The site on this bacterial YCII-related domain-containing protein poses a mixed chemical problem. Aromatic and other nonpolar side chains from helices and strands lie close to acidic and polar ones, so a binder has to cover greasy surface without leaving charged groups short of partners. The binder here is a nanobody, numbered sequentially along its chain. All structures and binding outcomes below come from computation, and none has been measured.

Target sequence: MQFMLQYYYDPTTQPAEDSPEAACEFQEWMARAKAMAEAGVSVAGAPLLPPETATTIRKTRGSFTTTDGPFAETKEVLGGFDLIEVADLDAALEWARNVPGDSGTVEVRPVMNLDDLG

Starting nanobody, the first running best: QVQLVESGGGLVQAGGSLRLSCAASGSTFNSYITGWYRQAPGKERELVAAIFRGGIIVYADSVKGRFTISRDNAKNTVYLQMNSLKPEDTAVYYCNFQPRPRVFGSGLGAGYWGKGTPVTVSS

In silico complex, binder last:
């Protein structure tokens, strides 16, 4: 079964960029990424650039508006994602609980099985 | 557009040394994390060493004491001095420049990647 793991963070509670805590967290993310790939569960994943680099297109009745930034301003912002292939939701939640850092949010969402559509 | 070019790889005997270089063009002056990664045949790419903008350095446990990362900001170049090389160090070595202090997800380093320089350590 495939699951989307979406990683959110609060920009106001991050460790200082030049701190030992930030360096340790970076190493933990790299180790986790390697562990997921070695377990054969990694389908796709990437860290995202900051939300101010986003561009939002809104289509309404065939007309488009374009705005800089994410479609909504939120306290927690999307920082990255993983698409994983695991046996079930419990396996996906195990990977979700194993994220680095002291705080943050992981949304785990099952991916629709396209074979059922076709 | 940022371009990264690695050099300095090659064939070396166990116990030998190599010095890798990664030269960057473009706006790499603002890189938050600059690092070296490696990928052995049939294995996943792994972190070897990284240097943060403020000077904090991290190493993989397998290379501590043998490898030294350094950076020349005036030349936009990062180096990896590899001493006491072992056959298990055989891999393609990649440099990476990251424009952010934080990385979330399974992707091994967002930002700009070089094409890699092969290193072979014979026994």
């Amino acid at each position: 079964m495939q699951f989307m793991l979406q990683y959110y963070y609060d920009p106001t509670t991050q460790p200082a960029e030049d701190s030992p805590e930030a360096a340790c967290e970076f190493q933990e993310w790299m180790a986790r990424a390697k562990a997921m790939a070695e377990a054969g569960v990694s389908v796709a994943g990437a860290p995202l650039l900051p939300p101010e680099t986003a561009t939002t297109i809104r289509k309404t009745r065939g007309s488009f508006t374009t705005t800089d930034g994410p479609f909504a301003e939120t306290k927690e912002v999307l920082g990255g994602f993983d698409l994983i292939e695991v046996a079930d939701l419990d396996a996906a939640l195990e990977w979700a609980r194993n994220v680095p850092g002291d705080s943050g949010t992981v949304e785990v969402r099952p991916v629709m099985n396209l074979d059922d559509l076709g | 557009q940022v371009q990264l070019v690695e050099s300095g790889g090659g064939l070396v005997q166990a116990g030998g040394s190599l010095r890798l270089s990664c030269a960057a063009s473009g706006s790499t002056f603002n890189s938050y994390i600059t690092g070296w990664y490696r990928q052995a045949p049939g294995k996943e790419r792994e972190l070897v060493a990284a240097i943060f903008r403020g000077g904090i350095i991290v190493y993989a446990d397998s290379v501590k004491g043998r490898f030294t990362i350094s950076r020349d900001n005036a030349k936009n170049t990062v180096y990896l001095q590899m001493n006491s090389l072992k056959p298990e160090d055989t891999a393609v070595y990649y440099c990476n420049f990251q424009p952010r202090p934080r990385v979330f997800g399974s992707g091994l380093g967002a930002g700009y990647w070089g094409k890699g320089t092969p290193v072979t350590v014979s026994s």

## Step 1

True or false: Y32M/F52L/P99E/S106F is predicted to outperform the running best. False, it falls far behind, and no reliable bound structure emerges. In the starting nanobody, Y32 of CDR1 rests on target E17, F52 of CDR2 covers target A22, A23 and F26, and P99 of CDR3 makes no steady contact. Also in CDR3, S106 touches target A33 and hydrogen-bonds to target D82. Phenylalanine has no hydroxyl to offer that carboxylate, but any of these mutations could be responsible.

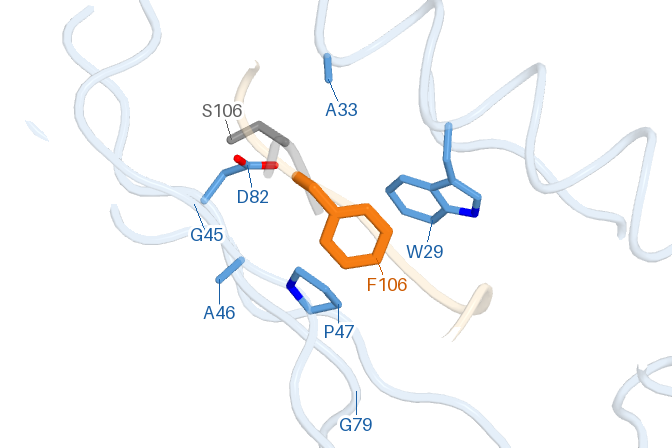
S106F near target W29, A33 and D82, with the old side chain gray, the new one orange and target residues blue. In every panel, a dashed line is a polar contact in that particular model; the text counts only contacts that most of the models share.

## Step 2

Is I33D a predicted gain-of-affinity mutation? No, computed affinity drops sharply. I33 in CDR1 lies against the target's helical F26, whereas the aspartate variant cannot be placed with confidence. Burying a carboxylate against a phenyl ring probably strips away its water and gives little back.

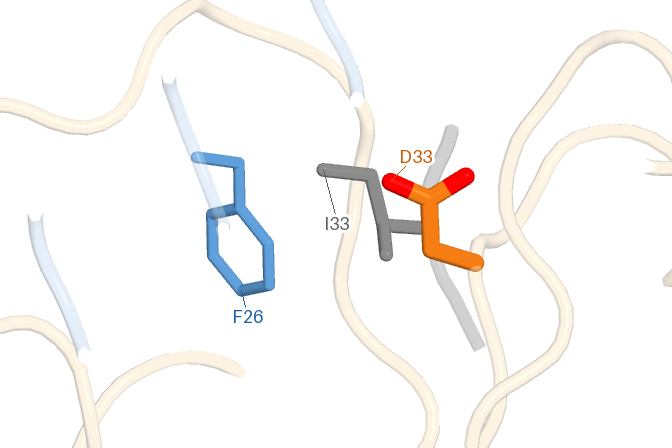
I33D beside target F26.

## Step 3

How would you describe the predicted impact of I33L/F52V/V58N/R100Y? Strongly negative, with no dependable binding mode. Binder I33, F52 and V58 together cover the target helix at A22, A23, F26 and Q27, while R100 lies on target L49 and P50. Shrinking F52 and making V58 polar may weaken that cover, though the effects cannot be separated.

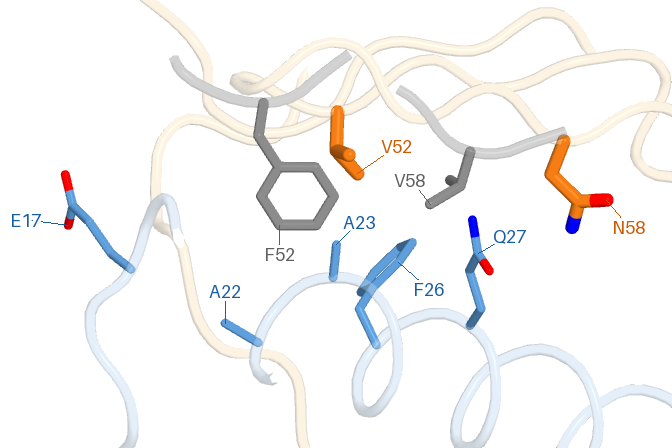
F52V and V58N with target A22, A23, F26 and Q27.

## Step 4

Good or bad for modelled binding: F52Y/F104R/L108E? Very bad, and the complex becomes uncertain. In CDR3, F104 nestles among target Y9, W29 and G79, and L108 meets target M30. Both nonpolar contacts are handed to charged side chains, a plausible cost, although the hydroxyl added at binder position 52 may also matter.

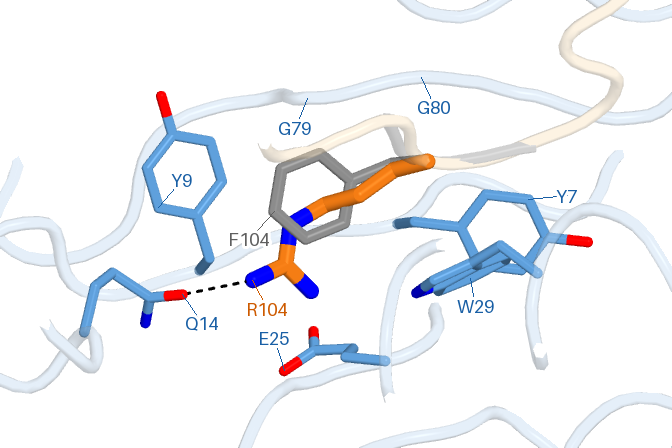
F104R among target Y7, Y9, W29 and G79.

## Step 5

True or false: A50G/G54K/R100K/S106L should beat the running best in computed binding. False, it does far worse and finds no convincing placement. Binder A50 only grazes target F26, G54 bonds through its backbone to target D18, and R100 leans on target L49 and P50. Leucine at 106 again removes the hydroxyl near target D82, which makes it a suspect but does not single it out.

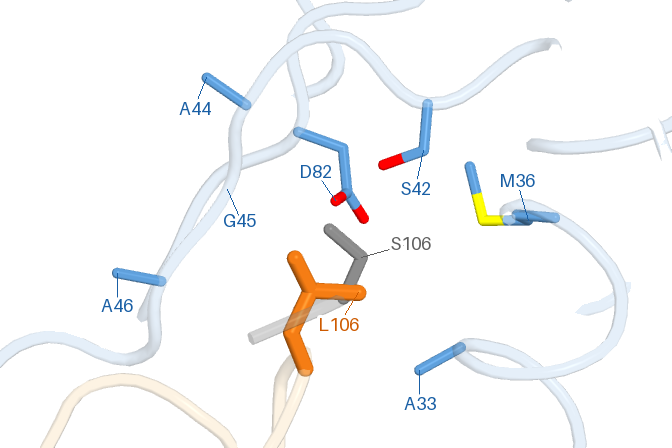
S106L near target A33, G45 and D82.

## Step 6

Is F52V alone expected to raise affinity? No, predicted affinity falls steeply, and the bound arrangement is unresolved. A short, branched valine probably cannot span target A22, A23 and F26 as the flat ring does. This mutation would be enough by itself to account for step 3.

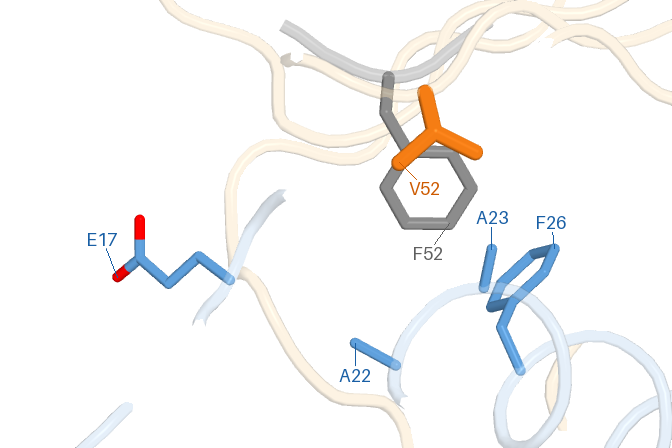
F52V facing target A22, A23 and F26.

## Step 7

What is the likely impact of F52Q/R53G/G54W/F104Y on binding? Strongly negative in the prediction, which offers no trustworthy complex. CDR2 loses its phenyl ring, the light touch of R53 on target E17 and D18, and the flexible glycine next to target D18. Binder position 104, previously beside target Y9 and W29, stays aromatic, but its effect cannot be read amid so much change.

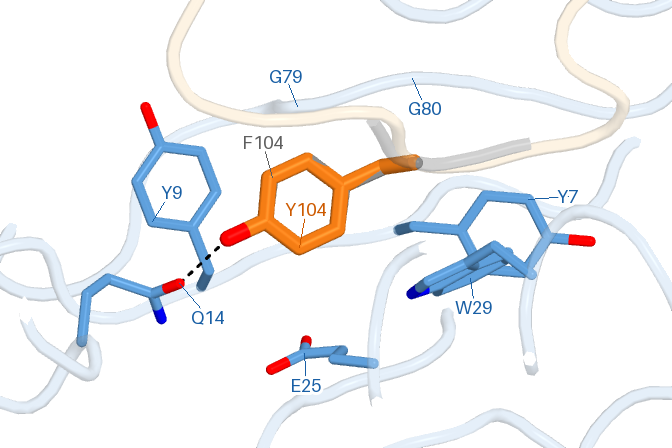
F104Y near target Y9, Q14 and W29.

## Step 8

Good or bad for predicted binding: F52L/I56F/L108F/G109D? Bad by a wide margin, without a credible bound model. Bulky rings replace binder I56, on target S19 and P20, and binder L108, on target M30, while G109 has no steady contact to lose. As in step 1, leucine displaces the ring at binder position 52, a possible shared cause.

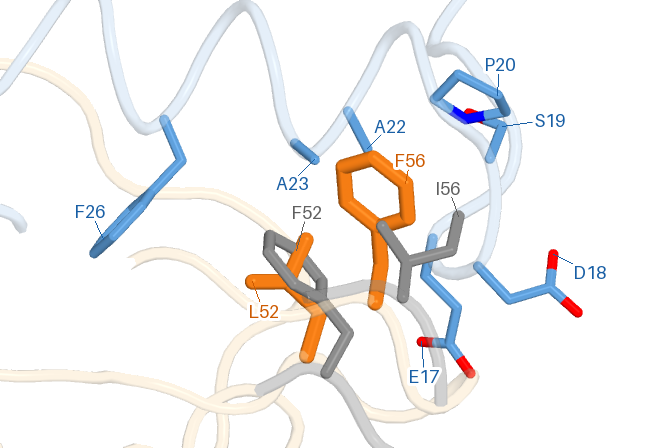
F52L and I56F with target S19, P20, A23 and F26.

## Step 9

True or false: V58Y/G107L/A110V would outperform the running best in modelled binding. False, it trails badly and does not dock convincingly. All three side chains grow: binder V58 against target A23 and Q27, G107 where it brushes target M30, G45 and P47, and A110 against target P47. Crowding is plausible, but its location is unknown.

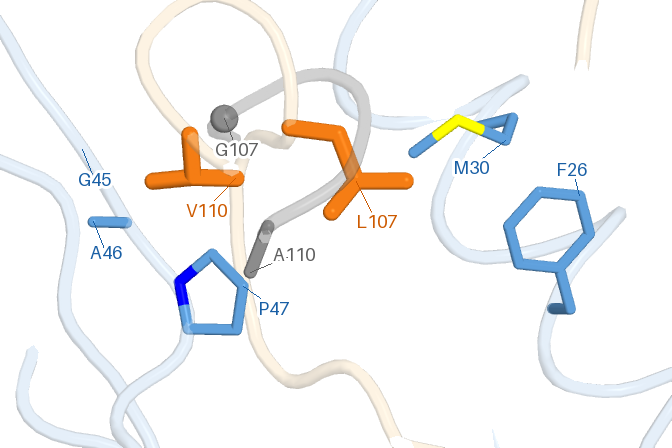
G107L and A110V near target M30, G45 and P47.

## Step 10

Does Y32Q/F104Y/G107A bring a predicted gain in affinity? Yes, and it becomes the running best. Binder Y104 keeps the ring contacts with target Y9, W29 and G79 and adds a hydrogen bond to target Q14, as suits a nonpolar pocket with a polar rim. A107 now packs against target M30, while Q32 gives up the contact with target E17.

Elsewhere in CDR3, R100 and R102 bond to the backbone of target L48 and P15 respectively, and V103 settles against target W29. The credit belongs to the set.

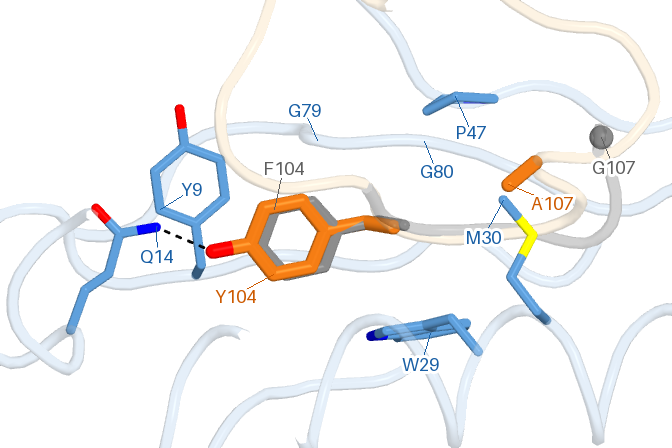
F104Y and G107A with target Y9, Q14, W29 and M30.

## Step 11

How would you describe the computed effect of G54M/Y59F/G105Y? Strongly negative, with the binding mode in doubt. Binder G54 and Y59 bond to target D18 and Q27 through backbone, which the mutations need not disturb directly. G105, however, skims target Y7, W29, F81 and D82, where a tyrosine may not fit. Losing either glycine could also alter a loop's shape.

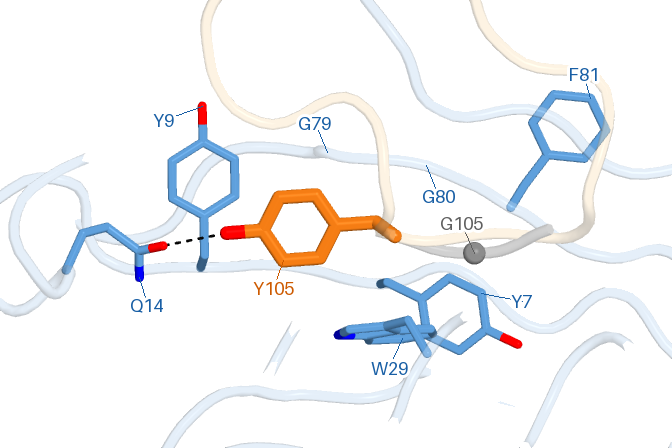
G105Y near target Y7, W29 and F81.

## Step 12

Good or bad for expected binding: P101R/Y104F/A107G? Bad, so the running best stands. Binder R101 adds a salt bridge to target E17, which proline only packed against. But F104, despite touching target Y7, loses the hydrogen bond to target Q14, and G107 nearly lets go of target M30. Binder R102 trades its bond to target P15 for a salt bridge to target E25, and V103 loses its packing on target W29. The result fits a useful role for Y104 and A107, though losing the rigid proline may contribute.

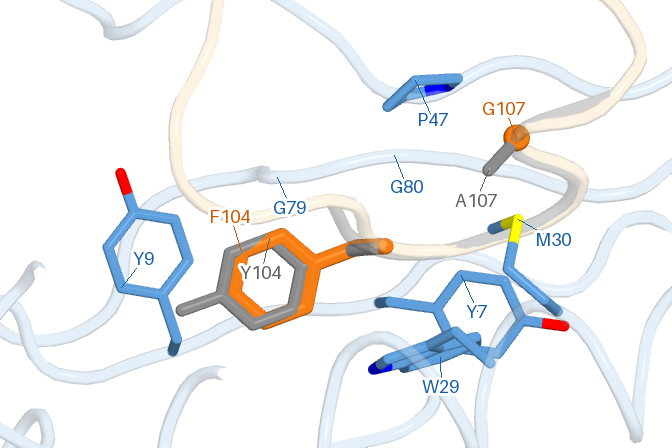
Y104F and A107G with target Y9, W29, M30 and P47.

## Step 13

True or false: Q98L is predicted to bind better than the running best. True, and it is carried forward. Glutamine at this CDR3 position has no steady contact, whereas leucine reaches target F26, probably extending the nonpolar cover over that ring. Binder R102 also gains a salt bridge to target E17, and S106 and L108 regain contacts with target D82 and M30. Binder Y37 and A110 slip off target M30 and P47, respectively.

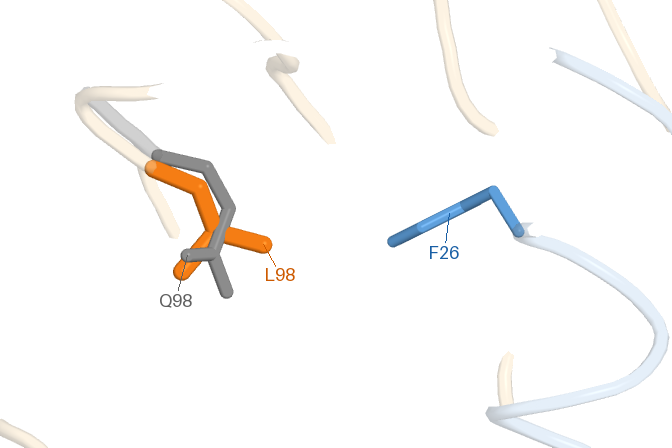
Q98L beside target F26.

## Step 14

Is F52L/V58H/L98F/G105Y expected to improve affinity? No, predicted affinity is far lower, and no pose can be trusted. Binder F52, V58 and L98 line target A23, F26 and Q27, and all three change shape at once. Tyrosine also replaces the glycine near target Y7 and W29 again. F52L and G105Y both appear in earlier large losses, though neither is tested alone.

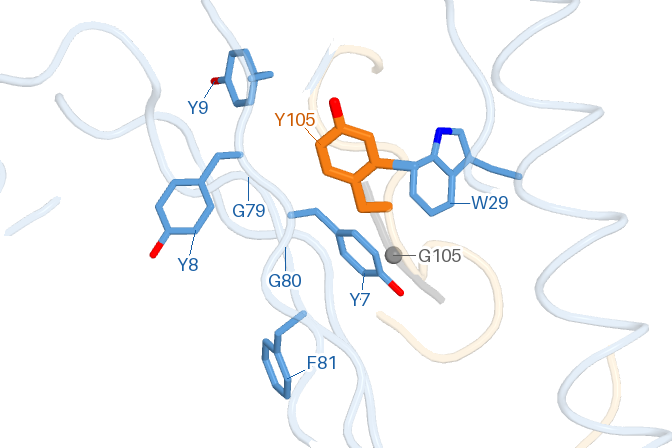
G105Y among target Y7, Y9, W29 and F81.

## Step 15

What impact on binding is predicted for I33V? Negligible, most likely, and the running best is unchanged. Valine still touches target F26, so the extra carbon of isoleucine seems dispensable. Binder Y37 returns to target M30, while R100 leaves target Y9, L48 and L49 for a salt bridge with target E17, exchanges that appear to balance.

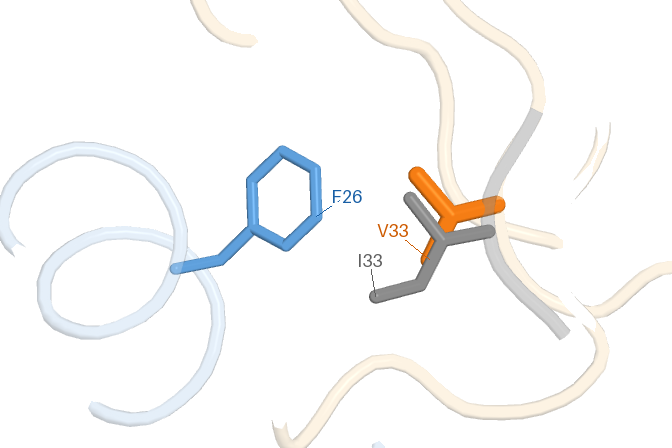
I33V against target F26.

## Step 16

Good or bad for computed binding: I33W? Bad, and it is not kept. Tryptophan reaches target A23 as well as F26, and binder A50 also meets that phenyl ring. However, binder F52 moves off target A23 and F26 onto target E17 and D18, and framework L47 loses target Q27. The indole apparently wins its contacts by evicting a well-placed neighbor.

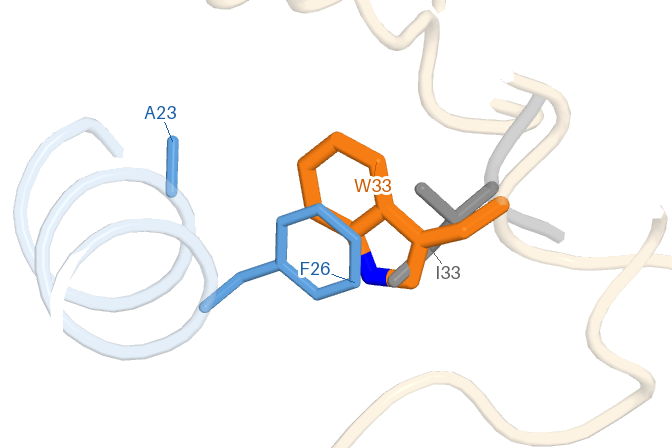
I33W with target A23 and F26.

## Step 17

True or false: S31I/I33V/T34K/A110V would outperform the running best in predicted binding. True, and all four are kept. Binder V110 packs against target P47, where alanine only brushed target A46, and V33 stays on target F26. Binder positions 31 and 34 have no steady contact before or after, so contacts cannot explain any part they play. Binder Y37 and R100 shift as in step 15, and R102 gains a hydrogen bond to target Q14. Since I33V alone ties, A110V is a plausible contributor, but it is not isolated.

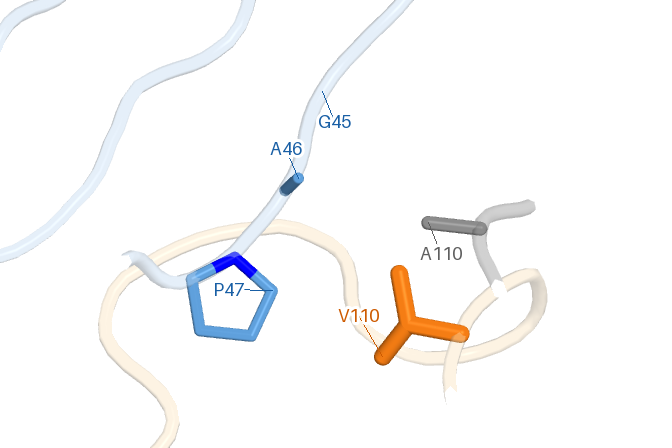
A110V near target G45, A46 and P47.

## What the target wants

The step 17 design is the best overall, with a confidently modelled interface and far better predicted binding than the start. It carries S31I/Y32Q/I33V/T34K/Q98L/F104Y/G107A/A110V.

Final nanobody: QVQLVESGGGLVQAGGSLRLSCAASGSTFNIQVKGWYRQAPGKERELVAAIFRGGIIVYADSVKGRFTISRDNAKNTVYLQMNSLKPEDTAVYYCNFLPRPRVYGSALGVGYWGKGTPVTVSS

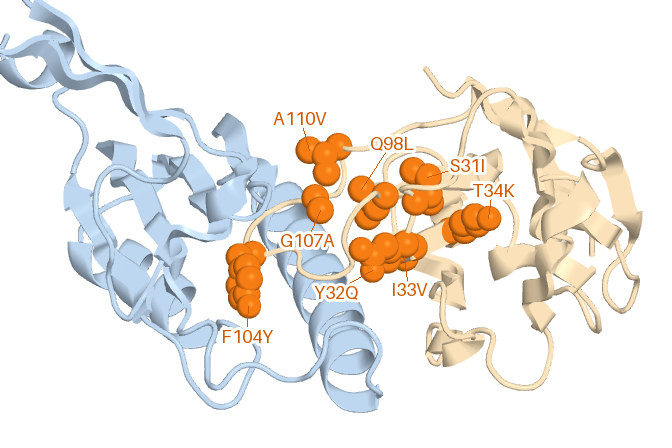
The whole final complex, with the target pale blue, the binder pale orange and side chains that differ from the start as orange spheres.

The predictions favor a fitted nonpolar surround for target F26: phenylalanine at binder position 52, leucine at 98, and valine or isoleucine at 33, supported by L47 and V103. Along the same helix, binder V58 covers target A23 and Q27, while Y37, A107 and L108 cover target M30. Valine at binder position 110 suits target P47.

Near the target's strands, the favored design puts tyrosine at 104, with its ring against target Y9 and W29 and a hydrogen bond to target Q14. It keeps S106 for target D82, and R100 and R102 for the acidic target E17.

The predictions argue most clearly against aspartate or tryptophan at binder position 33 and valine at 52. With less certainty, because these mutations come in groups, they also disfavor other replacements of F52, charges at 104 and 108, and bulky side chains at 54, 105 and 106.